Varying a minibinder against chorismate lyase

A rigid proline ring marked our site on chorismate lyase from Pseudomonadota, where a largely nonpolar helical stretch lay beside a strand.

The target sequence: MVQFKPLLGYPKHSEFEELLSSCGSMTKQLEEKGHHLSVTLLSEAYHEEYFRRYTILNLDNIPVVVACSQTDIKNQYFHSLLKNASTTPIGKFLFAKDSKVKRESDMAIELVTINDLQDYPILTANLLSHKYQQSQQFWQRKSLFTYNSESFELIEILLPELDLLFQ

The 68-residue starting minibinder: GPEEEAYAEAAEQIQDYIDNNLGSSKSTLREAVPVFARASADRFPGSRRLRRRLARLVRAFYDEIARL

Structure prediction before any mutation:
């Protein structure tokens, strides 16, 4: 098991926070910094009335983001989009030139610990599998996307390796 | 050796997860278990033996979860 160095001194106004607060595609921005972006599908699960898709975003085979996308199963457009995405970065659908999906501008960005993520068991299990200290903090971005009366929420947890690759 | 250590670590992580999450639904526990096994398997991606052993480990934990 590789033990990651904690992100001590991860500042609120870091280049990561500016990247996270932009309305642009995380996938596109990361591709511009790395040459080999790939997605690992961790799990697809139903939780109450929601469908959840859990993924890892990798740069050069290094995990840099772990994420959960969720939507109410009655949302036919987003439910189908998420179920059919497989290992395709979801941003390729959301930010396509002909896409009618809108990202709400008020993204939630905060530092969280594993204990703050207990409602998302696949995220917590993934983070625990890396042997991070329980007190390790991660940047979390929550985004809301809308299409007609439908919505889906994306939760992205930035892994410490992203800071090293971002430099 | 290193593969035996990776197997043992996955087993410990799964047991600790279950023990710390007894309030969770059985479905939630079953969904989380293979996450640990996959992480262990990815340390030795060419090892078919480790992958088979981890698959058996996951099934054993499914049986344990069923008895909770």
């Amino acid at each position: 098991m590789v033990q990651f160095k904690p992100l001590l001194g991860y500042p609120k106004h870091s280049e990561f926070e500016e990247l996270l607060s932009s309305c642009g595609s995380m996938t596109k921005q990361l591709e511009e910094k790395g040459h080999h972006l790939s997605v690992t599908l961790l799990s697809e699960a139903y939780h109450e009335e929601y469908f959840r898709r859990y993924t890892i975003l990798n740069l050069d085979n290094i995990p840099v983001v772990v994420a959960c996308s969720q939507t109410d199963i009655k949302n036919q457009y987003f439910h189908s989009l998420l179920k059919n995405a497989s290992t395709t970065p979801i941003g390729k659908f959301l930010f396509a030139k002909d896409s009618k999906v809108k990202r709400e501008s008020d993204m939630a960005i905060e530092l969280v610990t594993i204990n703050d993520l207990q409602d998302y068991p696949i995220l917590t299990a993934n983070l625990l599998s890396h042997k991070y200290q329980q007190s390790q903090q991660f940047w979390q971005r929550k985004s809301l996307f809308t299409y007609n009366s439908e919505s889906f929420e994306l939760i992205e947890i930035l892994l410490p390796e992203l800071d090293l690759l971002f430099q | 050796g290193p593969e035996e250590e990776a197997y043992a670590e996955a087993a410990e992580q799964i047991q600790d997860y279950i023990d710390n999450n007894l309030g969770s639904s059985k479905s939630t526990l079953r969904e989380a278990v293979p996450v640990f096994a996959r992480a262990s398997a990815d340390r030795f991606p060419g090892s078919r033996r480790l992958r088979r052993r981890l698959a058996r480990l996951v099934r054993a934990f499914y049986d344990e979860i069923a008895r909770l």

All structures and binding changes here were predicted by computation, not observed in experiments. In each round, a script mutated the current lead, the best binder so far. The mutated residues were always the binder's, and the partners they touched were the target's.

1. We began with Q13L/V35M. Gln13 had brushed target Leu128, Ser129 and Lys131, while Val35 had nestled against Ile122, Ala125 and Asn126. Predicted affinity decreased sharply, and no reliable bound arrangement emerged. Methionine was perhaps too long for valine's niche.

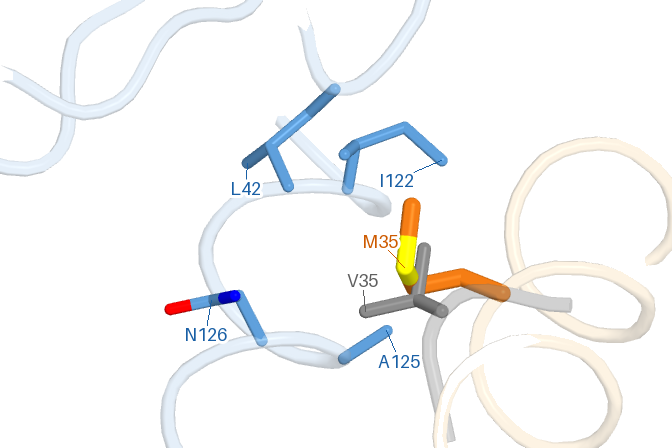
V35M by target Leu42, Ile122, Ala125 and Asn126, with the old side chain gray, the new orange and target residues blue. Here and below, any dashes link polar atoms that lie close in one sampled model; the description keeps to bonds found in a majority of the models.

2. Next came E9T/V35D, changing that valine along with Glu9, which had formed a salt bridge to target Lys131. The pair was predicted to impair binding severely. Its placement was uncertain, but losing an ion pair and burying a charge were plausible costs.

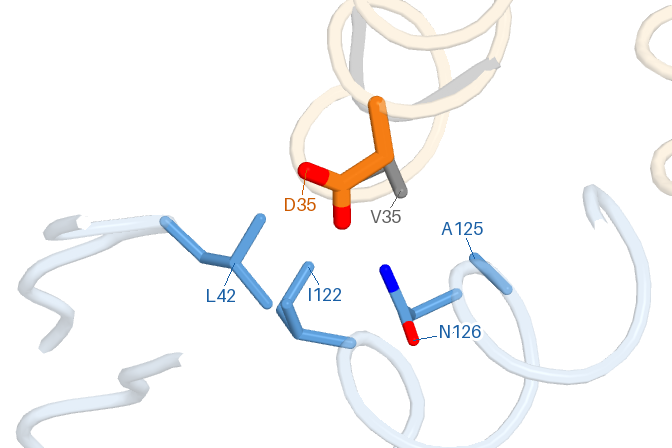
V35D, overlaid on the lead's pose, by target Leu42, Ile122, Ala125 and Asn126.

3. Before Y17Q/R38V, Tyr17 had leaned on target Leu128, and Arg38 had hydrogen-bonded to the backbone of Leu41. These mutations were predicted to diminish binding greatly. New contacts were unresolved, though removing both an aromatic ring and a hydrogen-bond donor may have mattered.

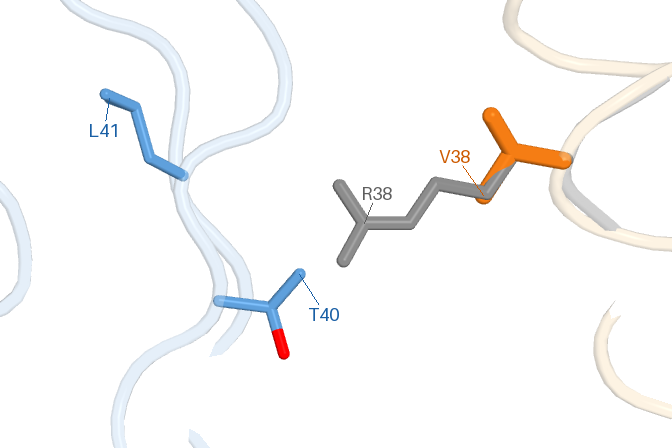
R38V, overlaid near target Thr40 and Leu41.

4. V35R/R38Y/R43H altered the packed valine, the backbone-bonding arginine and the binder's Arg43, which had no lasting partner. Predicted affinity decreased steeply, leaving no dependable geometry. A long, charged side chain probably fitted poorly beside target Ile122.

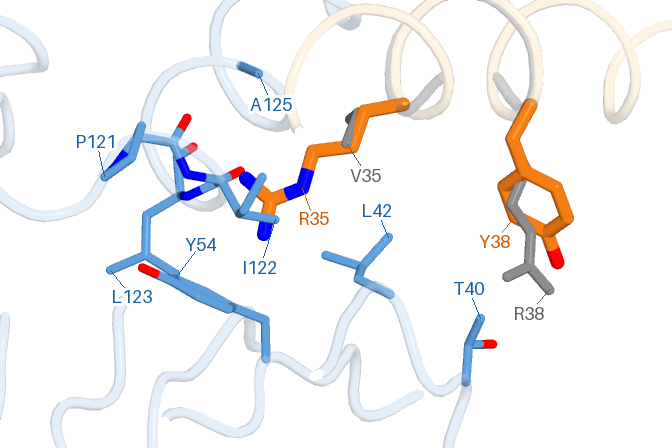
R38Y and V35R, overlaid near target Thr40, Leu42, Tyr54 and Ile122.

5. Q13G/Y17E changed two first-helix neighbors of target Leu128. It was predicted to impair binding heavily, and the binder could not be placed with confidence. Glycine may have loosened the helix, while glutamate offered leucine little nonpolar surface.

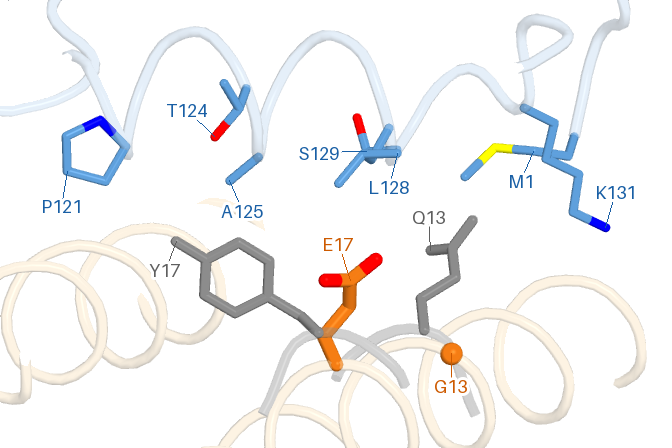
Y17E and Q13G, overlaid near target Ala125, Leu128, Ser129 and Lys131.

6. In T28S/E31L/R38K, Arg38 changed alongside Thr28, which had rested on target Pro121, and Glu31, which had grazed Ala45 and Ile122. A large decrease in predicted affinity followed. The complex was unresolved, but serine's missing methyl group or lysine's shorter reach could have contributed.

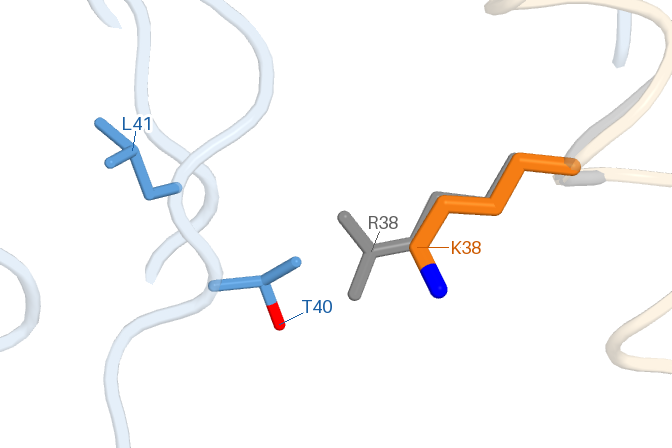
R38K, overlaid near target Thr40 and Leu41.

7. E31R/F36M/R38K revisited two of those positions and replaced Phe36, which had covered target Ala125, Leu128 and Ser129. The combination was predicted to diminish binding strongly. Without a trustworthy structure, the lost ring and reversed charge were only suspects.

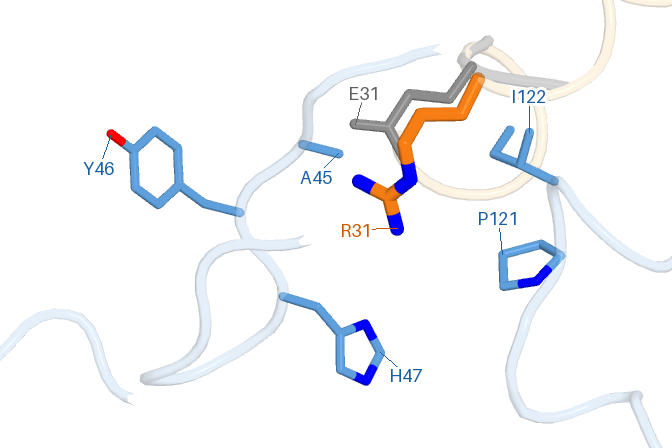
E31R, overlaid near target Ala45, His47, Pro121 and Ile122.

8. T28M/F36S/R38N swapped the binder's partners for target Pro121, the Ala125 patch and the Leu41 backbone. Predicted affinity decreased markedly, with no clear docking position. Serine and asparagine were possibly too short to preserve the contacts they inherited.

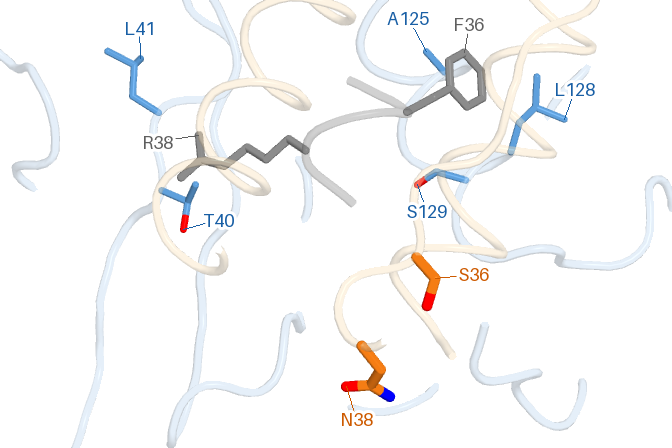
F36S and R38N, overlaid near target Leu41, Ala125, Leu128 and Ser129.

9. E9K/R38V/R43K replaced the partners of target Lys131 and Leu41, plus the binder's unengaged Arg43. This was predicted to impair binding badly. No new contacts could be assigned, although Lys9 might have repelled the target lysine that glutamate had attracted.

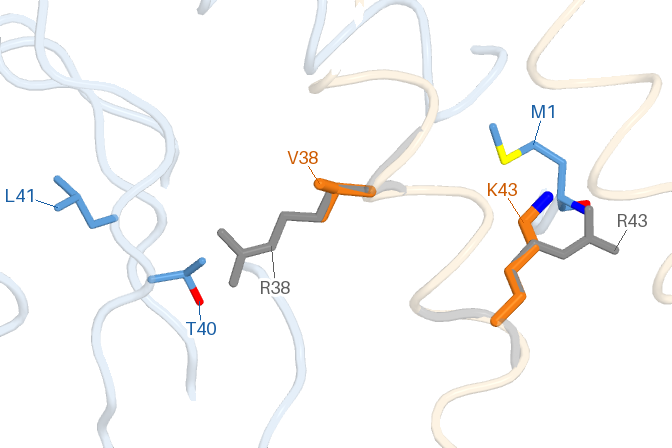
R38V and R43K, overlaid near target Met1, Thr40 and Leu41.

10. Q13L/S40A involved Gln13, lightly touching the target around Ser129, and Ser40, which had no consistent contact. It was predicted to improve binding and became the current lead. Leu13 only skimmed Leu128 and Ser129, and Ala40 stayed unengaged, so their own contacts did not explain the gain. Elsewhere, binder Tyr17 met target Thr124, while binder Glu31 hydrogen-bonded to His47 and pressed against Pro121. Two helix-favoring residues may have adjusted the fit. The result also pointed suspicion toward V35M in round 1.

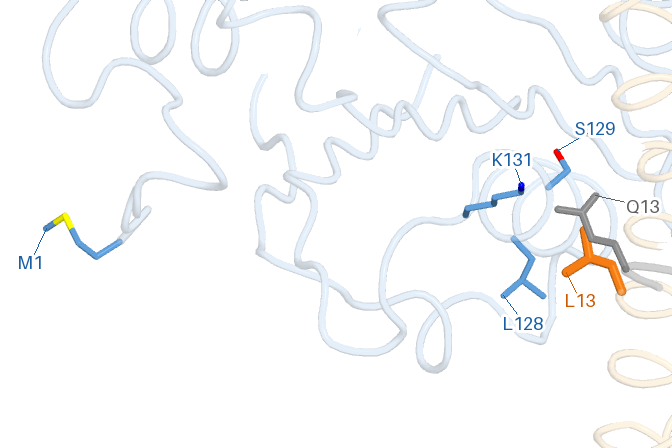
Q13L beside target Met1, Leu128, Ser129 and Lys131.

11. On that background, E31I/V35M replaced the glutamate bonded to target His47 and the valine against Ile122, Ala125 and Asn126. Predicted affinity decreased greatly, and the interface was undefined. Isoleucine's inability to hydrogen-bond, or crowding by methionine, may have been responsible.

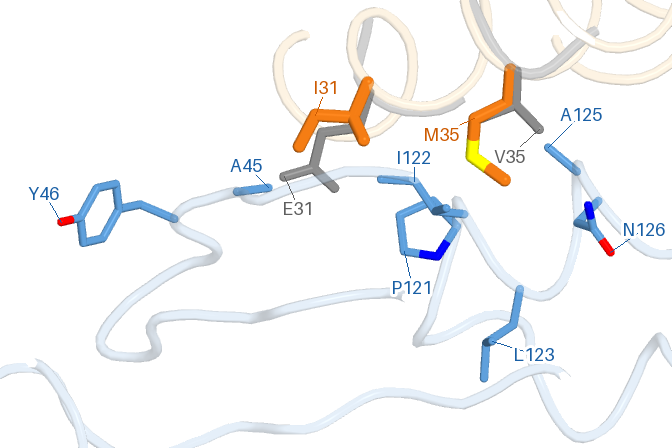
E31I and V35M, overlaid near target Ala45, Pro121, Ile122 and Asn126.

12. L13K/E31M exchanged the same glutamate and the leucine skimming target Leu128. Together they were predicted to diminish binding severely. No convincing complex appeared, perhaps partly because methionine could not replace glutamate's polar contact.

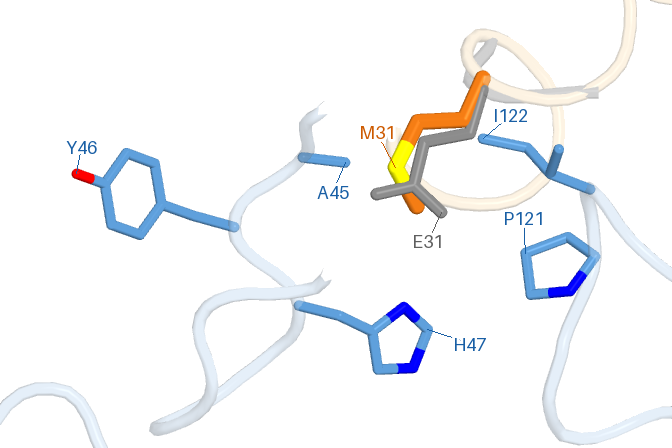
E31M, overlaid near target Ala45, His47, Pro121 and Ile122.

13. L13Q/Y17F/S24L restored Gln13, removed the hydroxyl from Tyr17, then against target Thr124, and replaced Ser24, a loop residue without a steady partner. The trio was predicted to boost binding and was carried forward as the current lead. Phe17 lay against target Ala125 and Leu128, Leu24 reached Pro121, and Gln13 made only glancing contacts. Binder Glu31 now hydrogen-bonded to target Ser43, though it and binder Ala32 lost their packing with Pro121, as Val35 did with Ile122. Nonpolar contact from Phe17 and Leu24 plausibly outweighed those losses, but no mutation was tested alone.

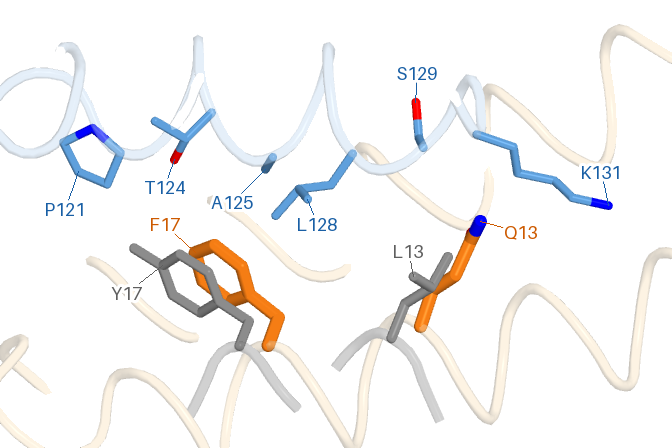
Y17F and L13Q beside target Thr124, Ala125, Leu128 and Ser129.

14. E31I/V35R took the glutamate from target Ser43 and Ile122, and the valine from Ala125 and Asn126. The decrease in predicted affinity was large. With the bound position uncertain, a missing hydrogen bond and arginine's bulk were reasonable guesses.

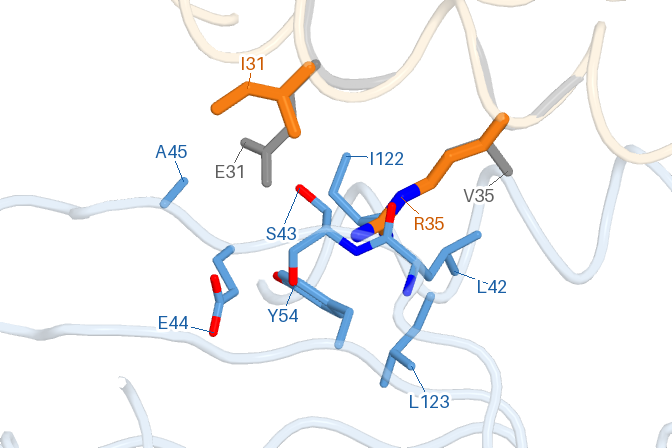
V35R and E31I, overlaid near target Leu42, Ser43, Tyr54 and Ile122.

15. F17W/L24F/E31F enlarged the side chains touching target Leu128, Pro121 and Ser43, respectively. These larger aromatics were predicted to impair binding drastically. Their contacts could not be established, but they may have overfilled the interface.

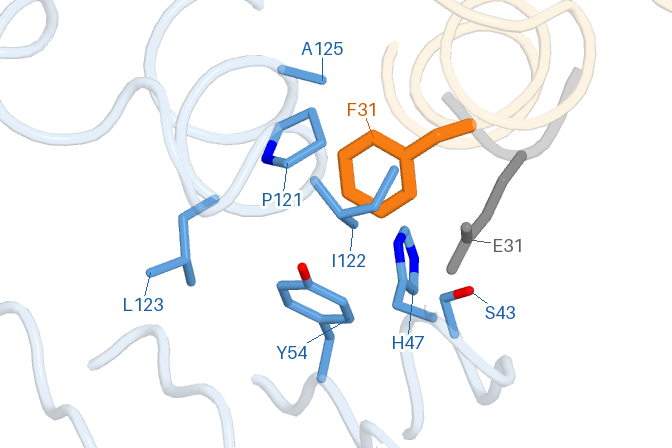
E31F, overlaid near target Ser43, His47, Tyr54 and Ile122.

16. T28S/V35E/D63R changed the threonine on target Pro121, the valine on Ala125 and Asn126, and third-helix Asp63, which lacked a regular contact. Predicted affinity decreased sharply, without a credible binding mode. Putting a charge in valine's snug position was one likely cost.

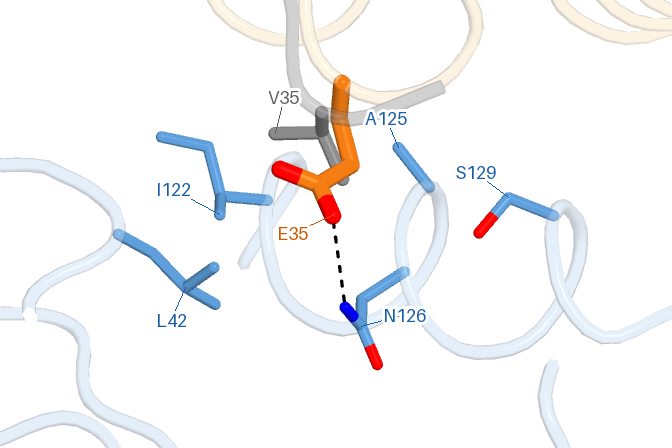
V35E beside target Leu42, Ile122, Ala125, Asn126 and Ser129.

The best design overall came from round 13. It differed from the start by Y17F/S24L/S40A, with much higher predicted affinity and a confidently modelled interface.

Its sequence: GPEEEAYAEAAEQIQDFIDNNLGLSKSTLREAVPVFARAAADRFPGSRRLRRRLARLVRAFYDEIARL

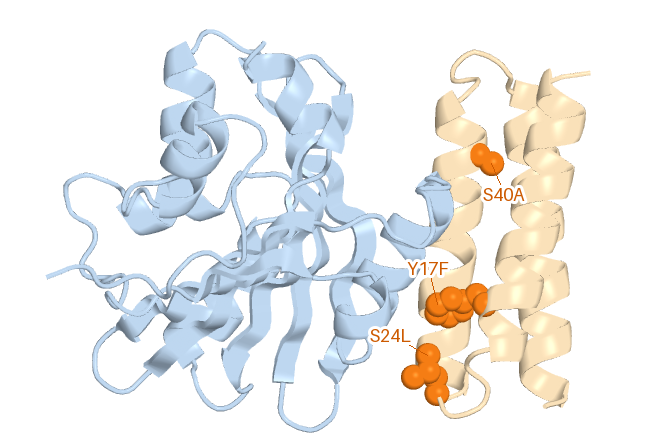
The final complex, with the target pale blue, the binder pale orange and side chains differing from the start as orange spheres.

So what did this target want? The predictions favored a closely fitted, mostly nonpolar binder face: Leu24 and Thr28 on target Pro121, Phe17 and Phe36 over Ala125 and Leu128, and a compact Val35 against Ala125 and Asn126. Around that face, they favored acidic Glu9 for target Lys131, hydrogen-bonding Glu31 for target Ser43, and the long Arg38, which ended against target Leu42. The binder's Arg43 remained near the like-charged target Lys131, a possible liability.

Because mutations always came in groups, the warnings were inferences too. The predictions disfavored long or charged residues at binder position 35, losing the ring at 17 or 36, replacing Glu9, Thr28, Glu31 or Arg38, and enlarging several interface side chains at once.